The site on Phytoplasma IscU asks a binder to cover aliphatic and aromatic side chains while accommodating the arginines and amides that lie among them. Burying nonpolar surface is generally favorable, but polar groups that lose water in the process need new partners. The binder here is a helical minibinder of 94 residues. All structures and binding effects described below come from computation, not measurement.

Target sequence: MLEINKLYRDLIIKHYQEPQNWGLSQDPDFINITNKNVSCGDSISLQIKILNSKLIDIKYETQACAICCASASLMSINFKNIEISKILEKINHFLAMINNQMYDETQLDKELLLFKHFINFPGRVTCISLPWKSLQELIKTHNKKSY

Starting binder: NTEELKAEIRELLAQARALMAEIRELKAEAGGMTREERRELAILEFLADDLMMALQYPYSDEEYEEAVEELGEMYEEIREEVEELREAVRRNRQ

Predicted complex (target, then binder):
């Protein structure tokens, strides 16, 4: 098996078996969103807590394929205690990468670069994108209300 | 030769998928699958789908030969598990 396929495969399995930050909270200080990918039926319920323009906590639950679940887990560990404007920049670079568009790879952790494998498999890009687009939507909705 | 390797991969994948479907049926008869068992089977299904998609990419013959070997090992593990389940279900029917 190709070495790059082995690394990507192991990353997906690791984050599917041991998802980070999984499990919704009852804390009313979380803002939340629920999104569904109608083409494959994947769904995510995502919660974040924002304090002083920083994402200080993130929780989620998925009903999804292994790829979407792993994408959510990887997303959740990249953004704790990061300014929300910076988070939006990093999301844009990640989404550009998996859609084979120009991006700055120095904005993304090395593990995330393994998702470049999916550029050649466009049916999987929607599964990967769901958590990242959901976070982007949640932050943008929060920013509109915070005036 | 590349097309022969691809055909062998497709055949092994079809056989593995049939065995995975049989695991689901046998486990349903035996009272269902645990959460851990469902996760393990979902991982095998992901691996099968990933390899089927990879057949669209122009790998070398050596890369396809390695894939056939790895898939064969996975298939044998699944087949052994199915045989154990078949025996367990057969004993319970007696």

The binder's second helix supplies most of the starting interface. Its Arg39, Ala42 and Ile43 gather around target Tyr16, its Phe46 lies against target Tyr8, Arg9, Ile12 and Ile67, and its Asp49 and Met53 meet target Arg124. From the third helix, Glu63 touches target Leu2 and Glu70 forms a salt bridge with target Arg9. Each trial is compared with the current lead, initially this starting design.

Predicted affinity after Met53Asn stands about level with that of the current lead. Methionine rests against target Phe121 and Arg124, whereas the shorter, polar asparagine keeps only Phe121. Binder Phe46 also loses touch with target Tyr8. The methionine's extra reach appears to add little, and the substitution is not kept.

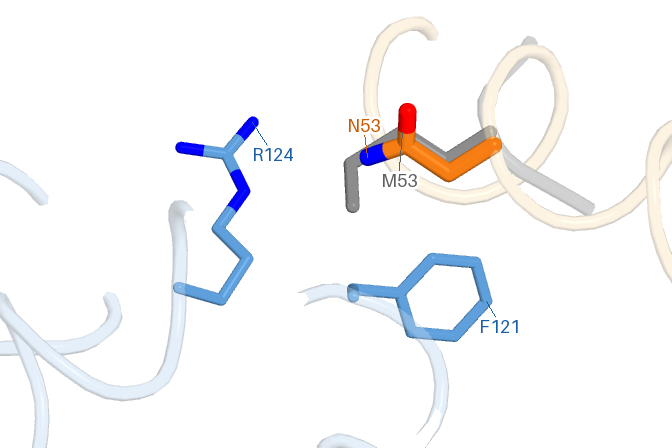
Met53Asn is shown with target Phe121 and Arg124, with the old side chain gray, the new one orange and target residues blue. These views use one predicted model apiece and draw its polar contacts as dashes; the text counts only contacts that most of the models share.

If Phe46His and Glu70Phe are made, the binder is expected to bind the target worse. The variant has no reliable modelled placement, so its new contacts are unknown. Histidine brings a smaller, more polar ring to target Ile12 and Ile67, and phenylalanine cannot preserve the salt bridge to target Arg9. Either change could be responsible.

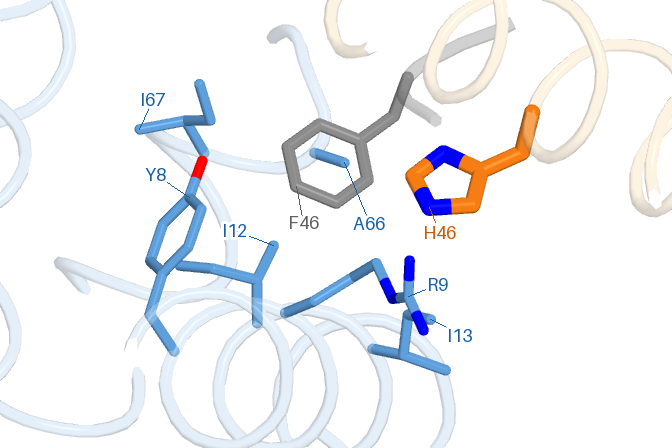
Phe46His is shown with target Tyr8, Arg9, Ile12, Ile13, Ala66 and Ile67, with the variant overlaid on the earlier design's pose.

For Asp50Thr, in the second helix, the computed verdict is neutral. Aspartate lies against target Tyr8 and hydrogen-bonds to it. Threonine instead contacts target Arg9 and makes a backbone hydrogen bond with target Asn5. One set of interactions seems to offset the other, and the current lead is unchanged.

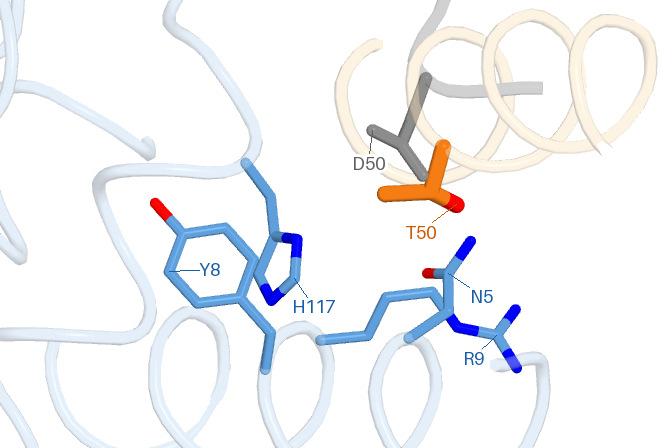
Asp50Thr is shown with target Asn5, Tyr8, Arg9 and His117.

The predicted outcome of Ile43Phe is a loss of binding. Isoleucine fits against target Ile13, Tyr16 and Gln17, while the phenylalanine variant cannot be positioned with confidence. Both residues are hydrophobic, so the difficulty may be shape: a long, flat ring replaces a compact, branched side chain.

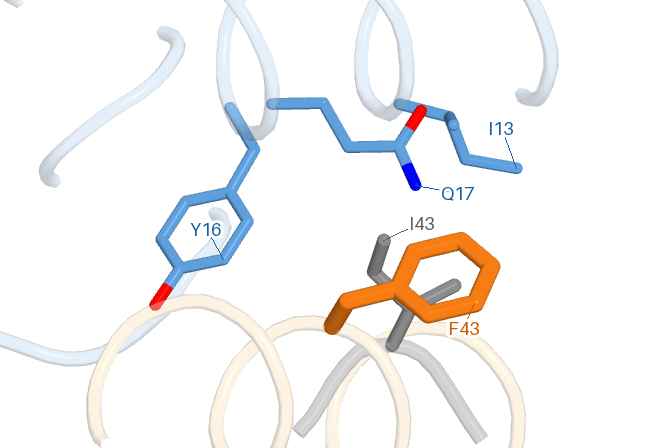
Ile43Phe is shown with target Ile13, Tyr16 and Gln17.

With Phe46Leu and Asp50Asn together, the modelled complex weakens. Leucine gives up the aromatic face that meets target Tyr8, Arg9, Ile12 and Ile67, and asparagine removes the charge from the group bonded to that tyrosine. No dependable structure emerges, and this trial cannot separate the two effects.

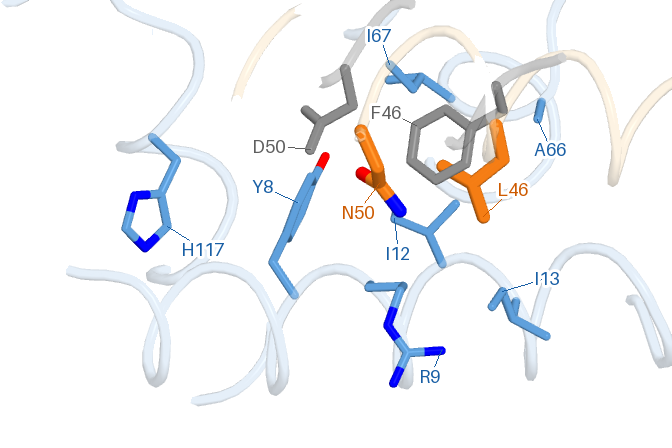
Phe46Leu and Asp50Asn are shown with target Tyr8, Arg9, Ile12, Ile13, Ala66, Ile67 and His117.

The Leu47Glu variant is predicted to bind less strongly. This second-helix leucine leans on target Arg9, so an acid might seem a natural replacement, but the variant's bound arrangement is uncertain. Arginine has a hydrocarbon stem as well as a charged tip, and nonpolar contact may be what suits this position.

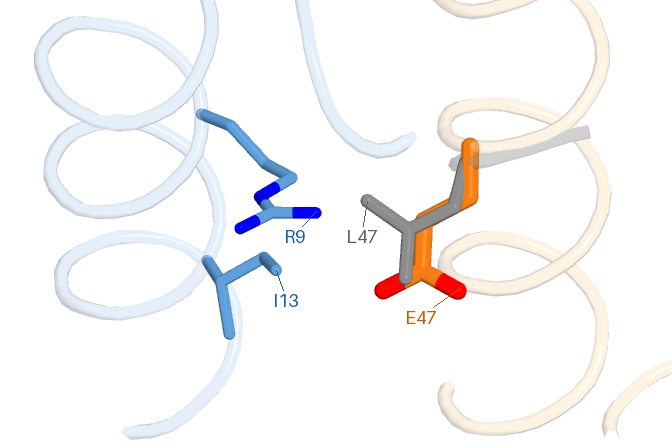
Leu47Glu is shown with target Arg9 and Ile13.

Computed affinity after Ile43Leu falls below that of the current lead. The substitution preserves size and hydrophobicity but moves the branch point one carbon outward, and the binder no longer settles convincingly on the target. Together with the phenylalanine result, this suggests that target Ile13, Tyr16 and Gln17 favor the particular shape of isoleucine.

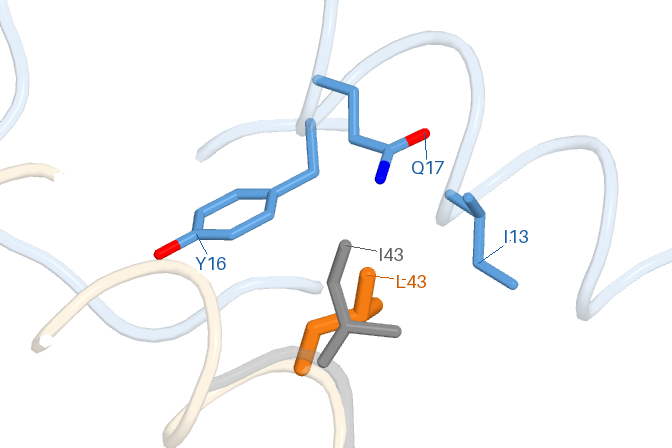
Ile43Leu is shown with target Ile13, Tyr16 and Gln17.

If Met53Asn is combined with Glu70Val, the binder is expected to bind worse. Its new contacts cannot be assigned. Because Met53Asn alone is about neutral, suspicion falls on the valine or on the combination. Valine cannot form the salt bridge to target Arg9, and it is also a poorer helix former than glutamate.

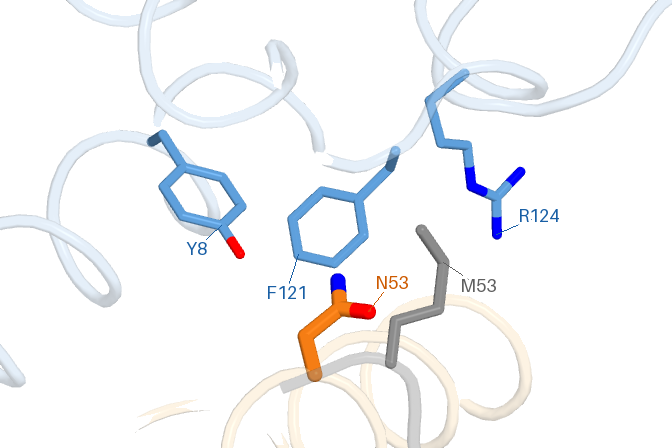
Met53Asn is shown with target Tyr8, Phe121 and Arg124.

For Phe46Leu with Glu63Ile, the predicted verdict is a loss. The pair removes the ring at the center of the interface and changes the third-helix residue that touches target Leu2, leaving no trustworthy model of the complex. Phe46Leu also belongs to an earlier unfavorable pair, which implicates it without isolating it.

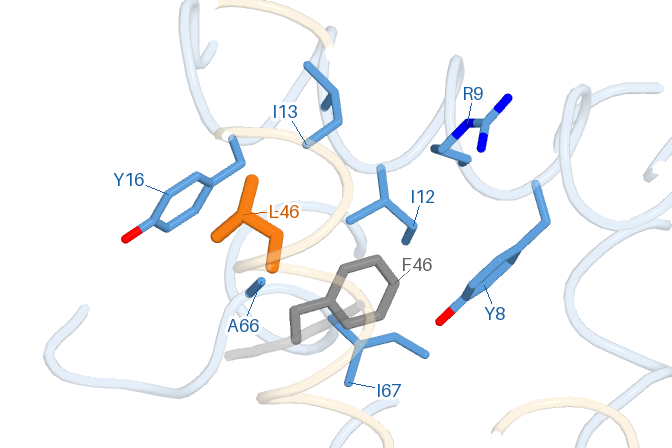
Phe46Leu is shown with target Tyr8, Arg9, Ile12, Ile13, Tyr16, Ala66 and Ile67.

The computed outcome of Met53Glu with Glu66Lys is a loss of binding. The first puts an acid where methionine meets target Phe121 and Arg124. The second reverses a third-helix charge that has no consistent target partner. The variant's position on the target is unresolved, and the contacts do not explain the result.

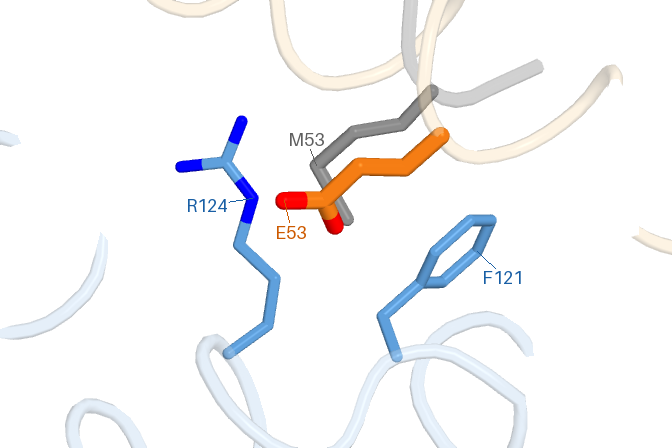
Met53Glu is shown with target Phe121 and Arg124.

With Arg39Lys and Glu70Arg, the modelled complex stays about as strong as before. Lysine keeps the contact with target Tyr16 and adds a hydrogen bond to the backbone of target Gln17. Binder Arg70 finds no lasting partner, and binder Phe46 loses its contact with target Tyr8. The former salt bridge to target Arg9 therefore seems either dispensable or compensated by the new bond. Neither substitution is kept.

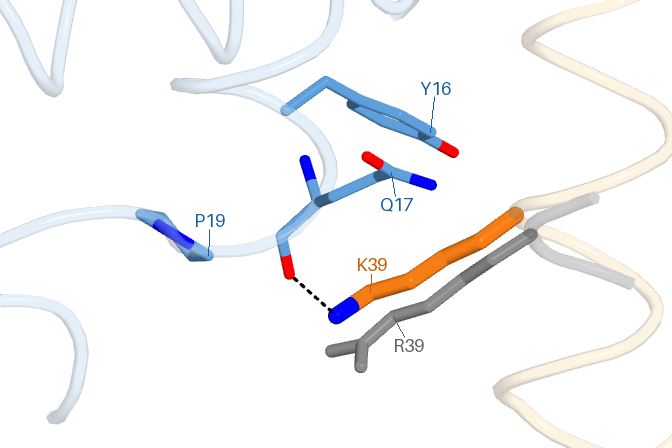
Arg39Lys is shown with target Tyr16, Gln17 and Pro19.

The variant carrying Met53Asp and Leu71Tyr is predicted to bind far more strongly. Aspartate stays against target Phe121 and turns simple packing with target Arg124 into a salt bridge. In the third helix, where leucine has no regular contact, tyrosine reaches target Leu2 and hydrogen-bonds to target Asn5. Binder Met74 also gains contact with target Arg9, while binder Glu63 leaves target Leu2.

Both the charge pairing and the tyrosine's longer reach plausibly help, but neither is tested alone. The earlier glutamate at position 53 has the same charge, so the contrast may reflect side-chain length or the accompanying substitutions. Met53Asp and Leu71Tyr are carried forward in the current lead.

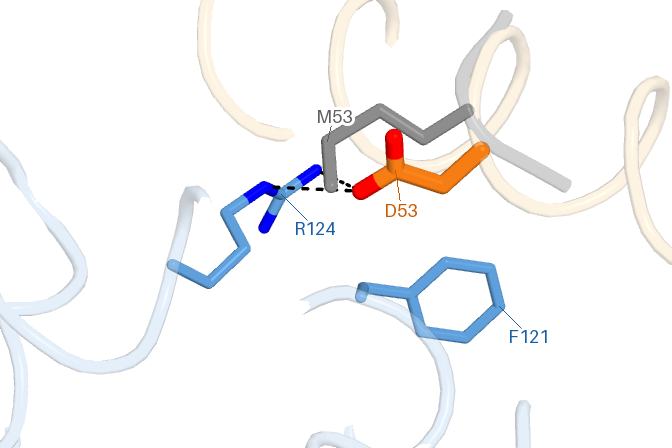
Met53Asp is shown with target Phe121 and Arg124.

Predicted affinity after Ile43Thr stands below that of the current lead. Threonine retains contact with target Ile13 and hydrogen-bonds to target Gln17, but gives up isoleucine's packing against target Tyr16 and Gln17. Binder Arg39 loses the bond it makes to the Gln17 backbone in the current lead, while binder Leu47 gains contact with target Ile13. Threonine branches as isoleucine does, but apparently offers too little nonpolar surface.

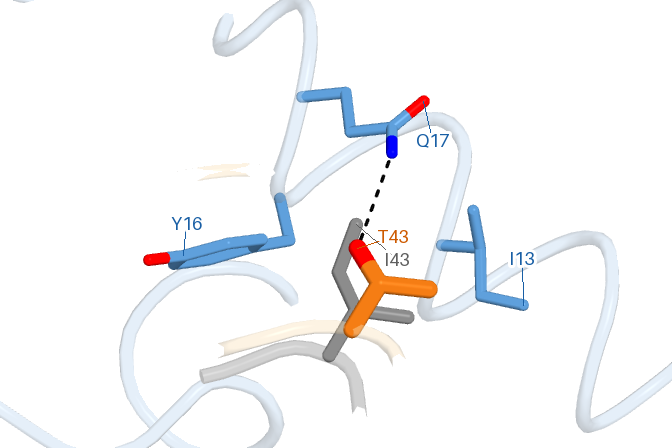
Ile43Thr is shown with target Ile13, Tyr16 and Gln17.

If Asp50Gln is made, the binder is expected to bind the target better. In the current lead, aspartate lies against target Tyr8 and Arg9 and forms salt bridges with target Arg9 and Arg124. Glutamine keeps the packing without the bridges. Binder Phe46 and Leu47 both gain contact with target Ile13, while binder Asp49 loses packing against target Arg124 but has a salt bridge to it.

A neutral amide may cost less to bury than a carboxylate, and may let the neighboring hydrophobic residues seat more closely. Asp50Gln joins the current lead.

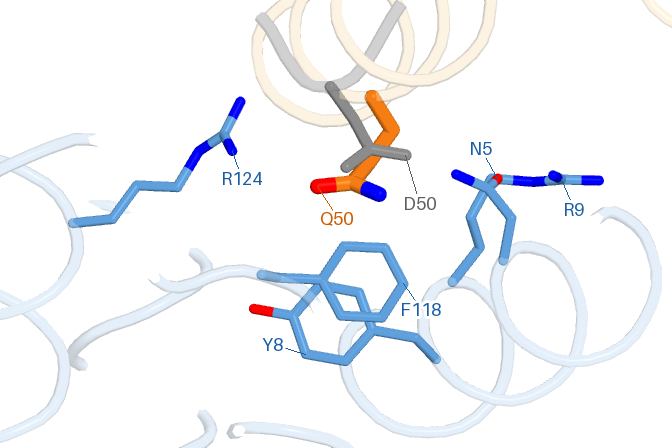
Asp50Gln is shown with target Asn5, Tyr8, Arg9, Phe118 and Arg124.

For Ala30Glu with Ala54Met, the computed verdict is a large loss. Binder Ala30 lies in a loop without a stable target contact, and binder Ala54, in the second helix, only grazes target Asn5. Methionine might crowd that spot, but with paired substitutions and no credible bound structure, the cause remains open.

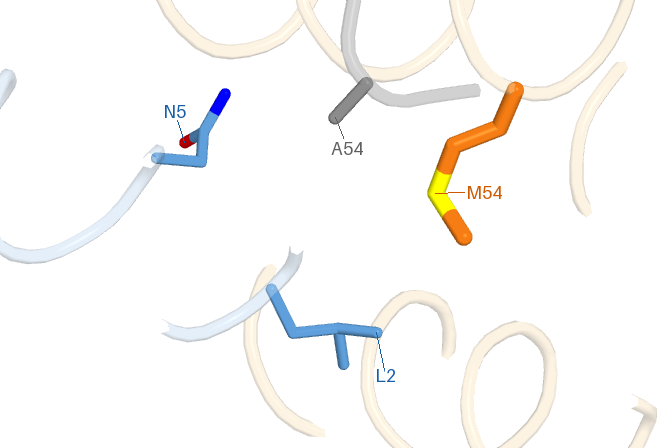
Ala54Met is shown with target Leu2 and Asn5, with the variant overlaid on the earlier design's pose.

The predicted outcome of Ala42Gly is a loss of binding. Alanine's methyl group sits against target Tyr16, whereas glycine only brushes target Tyr16 and Ala66. Elsewhere, binder Glu70 trades contact with target Leu2 for a salt bridge to target Arg9, and binder Tyr71 regains a hydrogen bond to target Asn5. These apparently fail to repay the lost packing, and glycine's flexibility may also loosen the helix.

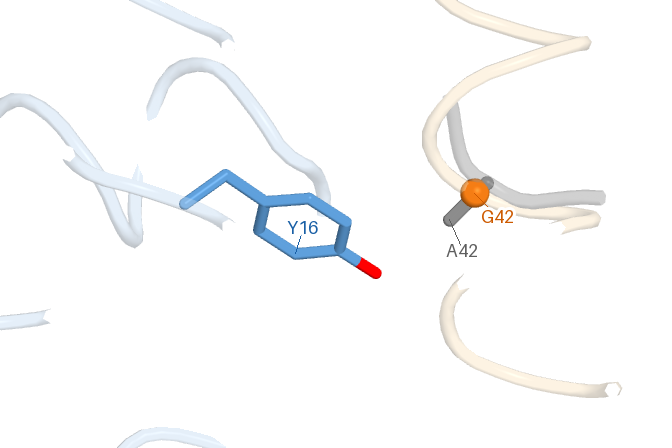
Ala42Gly is shown with target Tyr16.

Owing to Phe46Leu, now made alone, the modelled complex weakens greatly. In the current lead, phenylalanine spans target Tyr8, Arg9, Ile12, Ile13, Ala66 and Ile67. With leucine, no well-defined binding mode remains. A smaller aliphatic group probably cannot fill the space that the ring occupies, which also fits the earlier pairs containing this substitution.

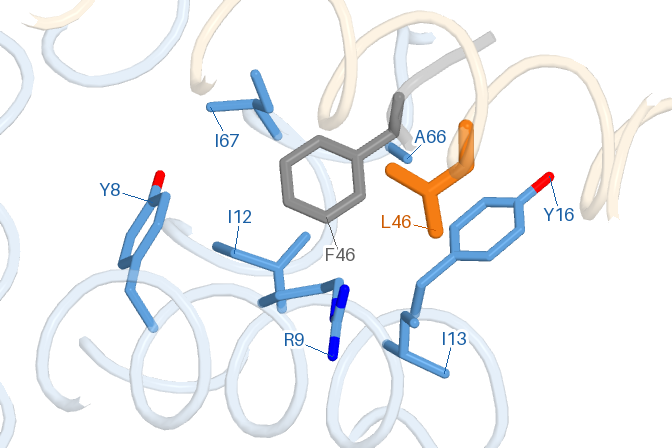
Phe46Leu is shown with target Tyr8, Arg9, Ile12, Ile13, Tyr16, Ala66 and Ile67.

The best design overall carries Asp50Gln, Met53Asp and Leu71Tyr. It is predicted to bind far better than the starting binder, and its interface is modelled with confidence.

Final binder: NTEELKAEIRELLAQARALMAEIRELKAEAGGMTREERRELAILEFLADQLMDALQYPYSDEEYEEAVEEYGEMYEEIREEVEELREAVRRNRQ

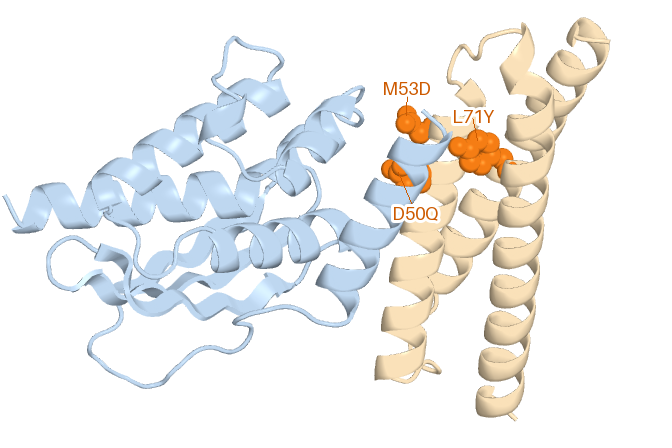
The final complex is shown with the target pale blue, the binder pale orange and the side chains that differ from the start as orange spheres.

Against this target, the predictions favor a closely fitted hydrophobic center on the binder's second helix. That means a phenylalanine ring at 46 against target Ile12, Ile67 and their neighbors, isoleucine at 43 and alanine at 42 against target Tyr16, and leucine at 47 against target Arg9 and Ile13. Beside this center, they favor neutral glutamine at binder position 50. They also favor aspartate at 53, which joins binder Asp49 at target Arg124, together with tyrosine at 71 against target Leu2, although those two substitutions are supported only as a pair.

The predictions argue against shrinking binder Phe46, reshaping Ile43, placing an acid at 47 or removing the methyl at 42. More tentatively, they discourage a bulky residue at 54. They give no support to sacrificing central packing for an extra hydrogen bond or salt bridge.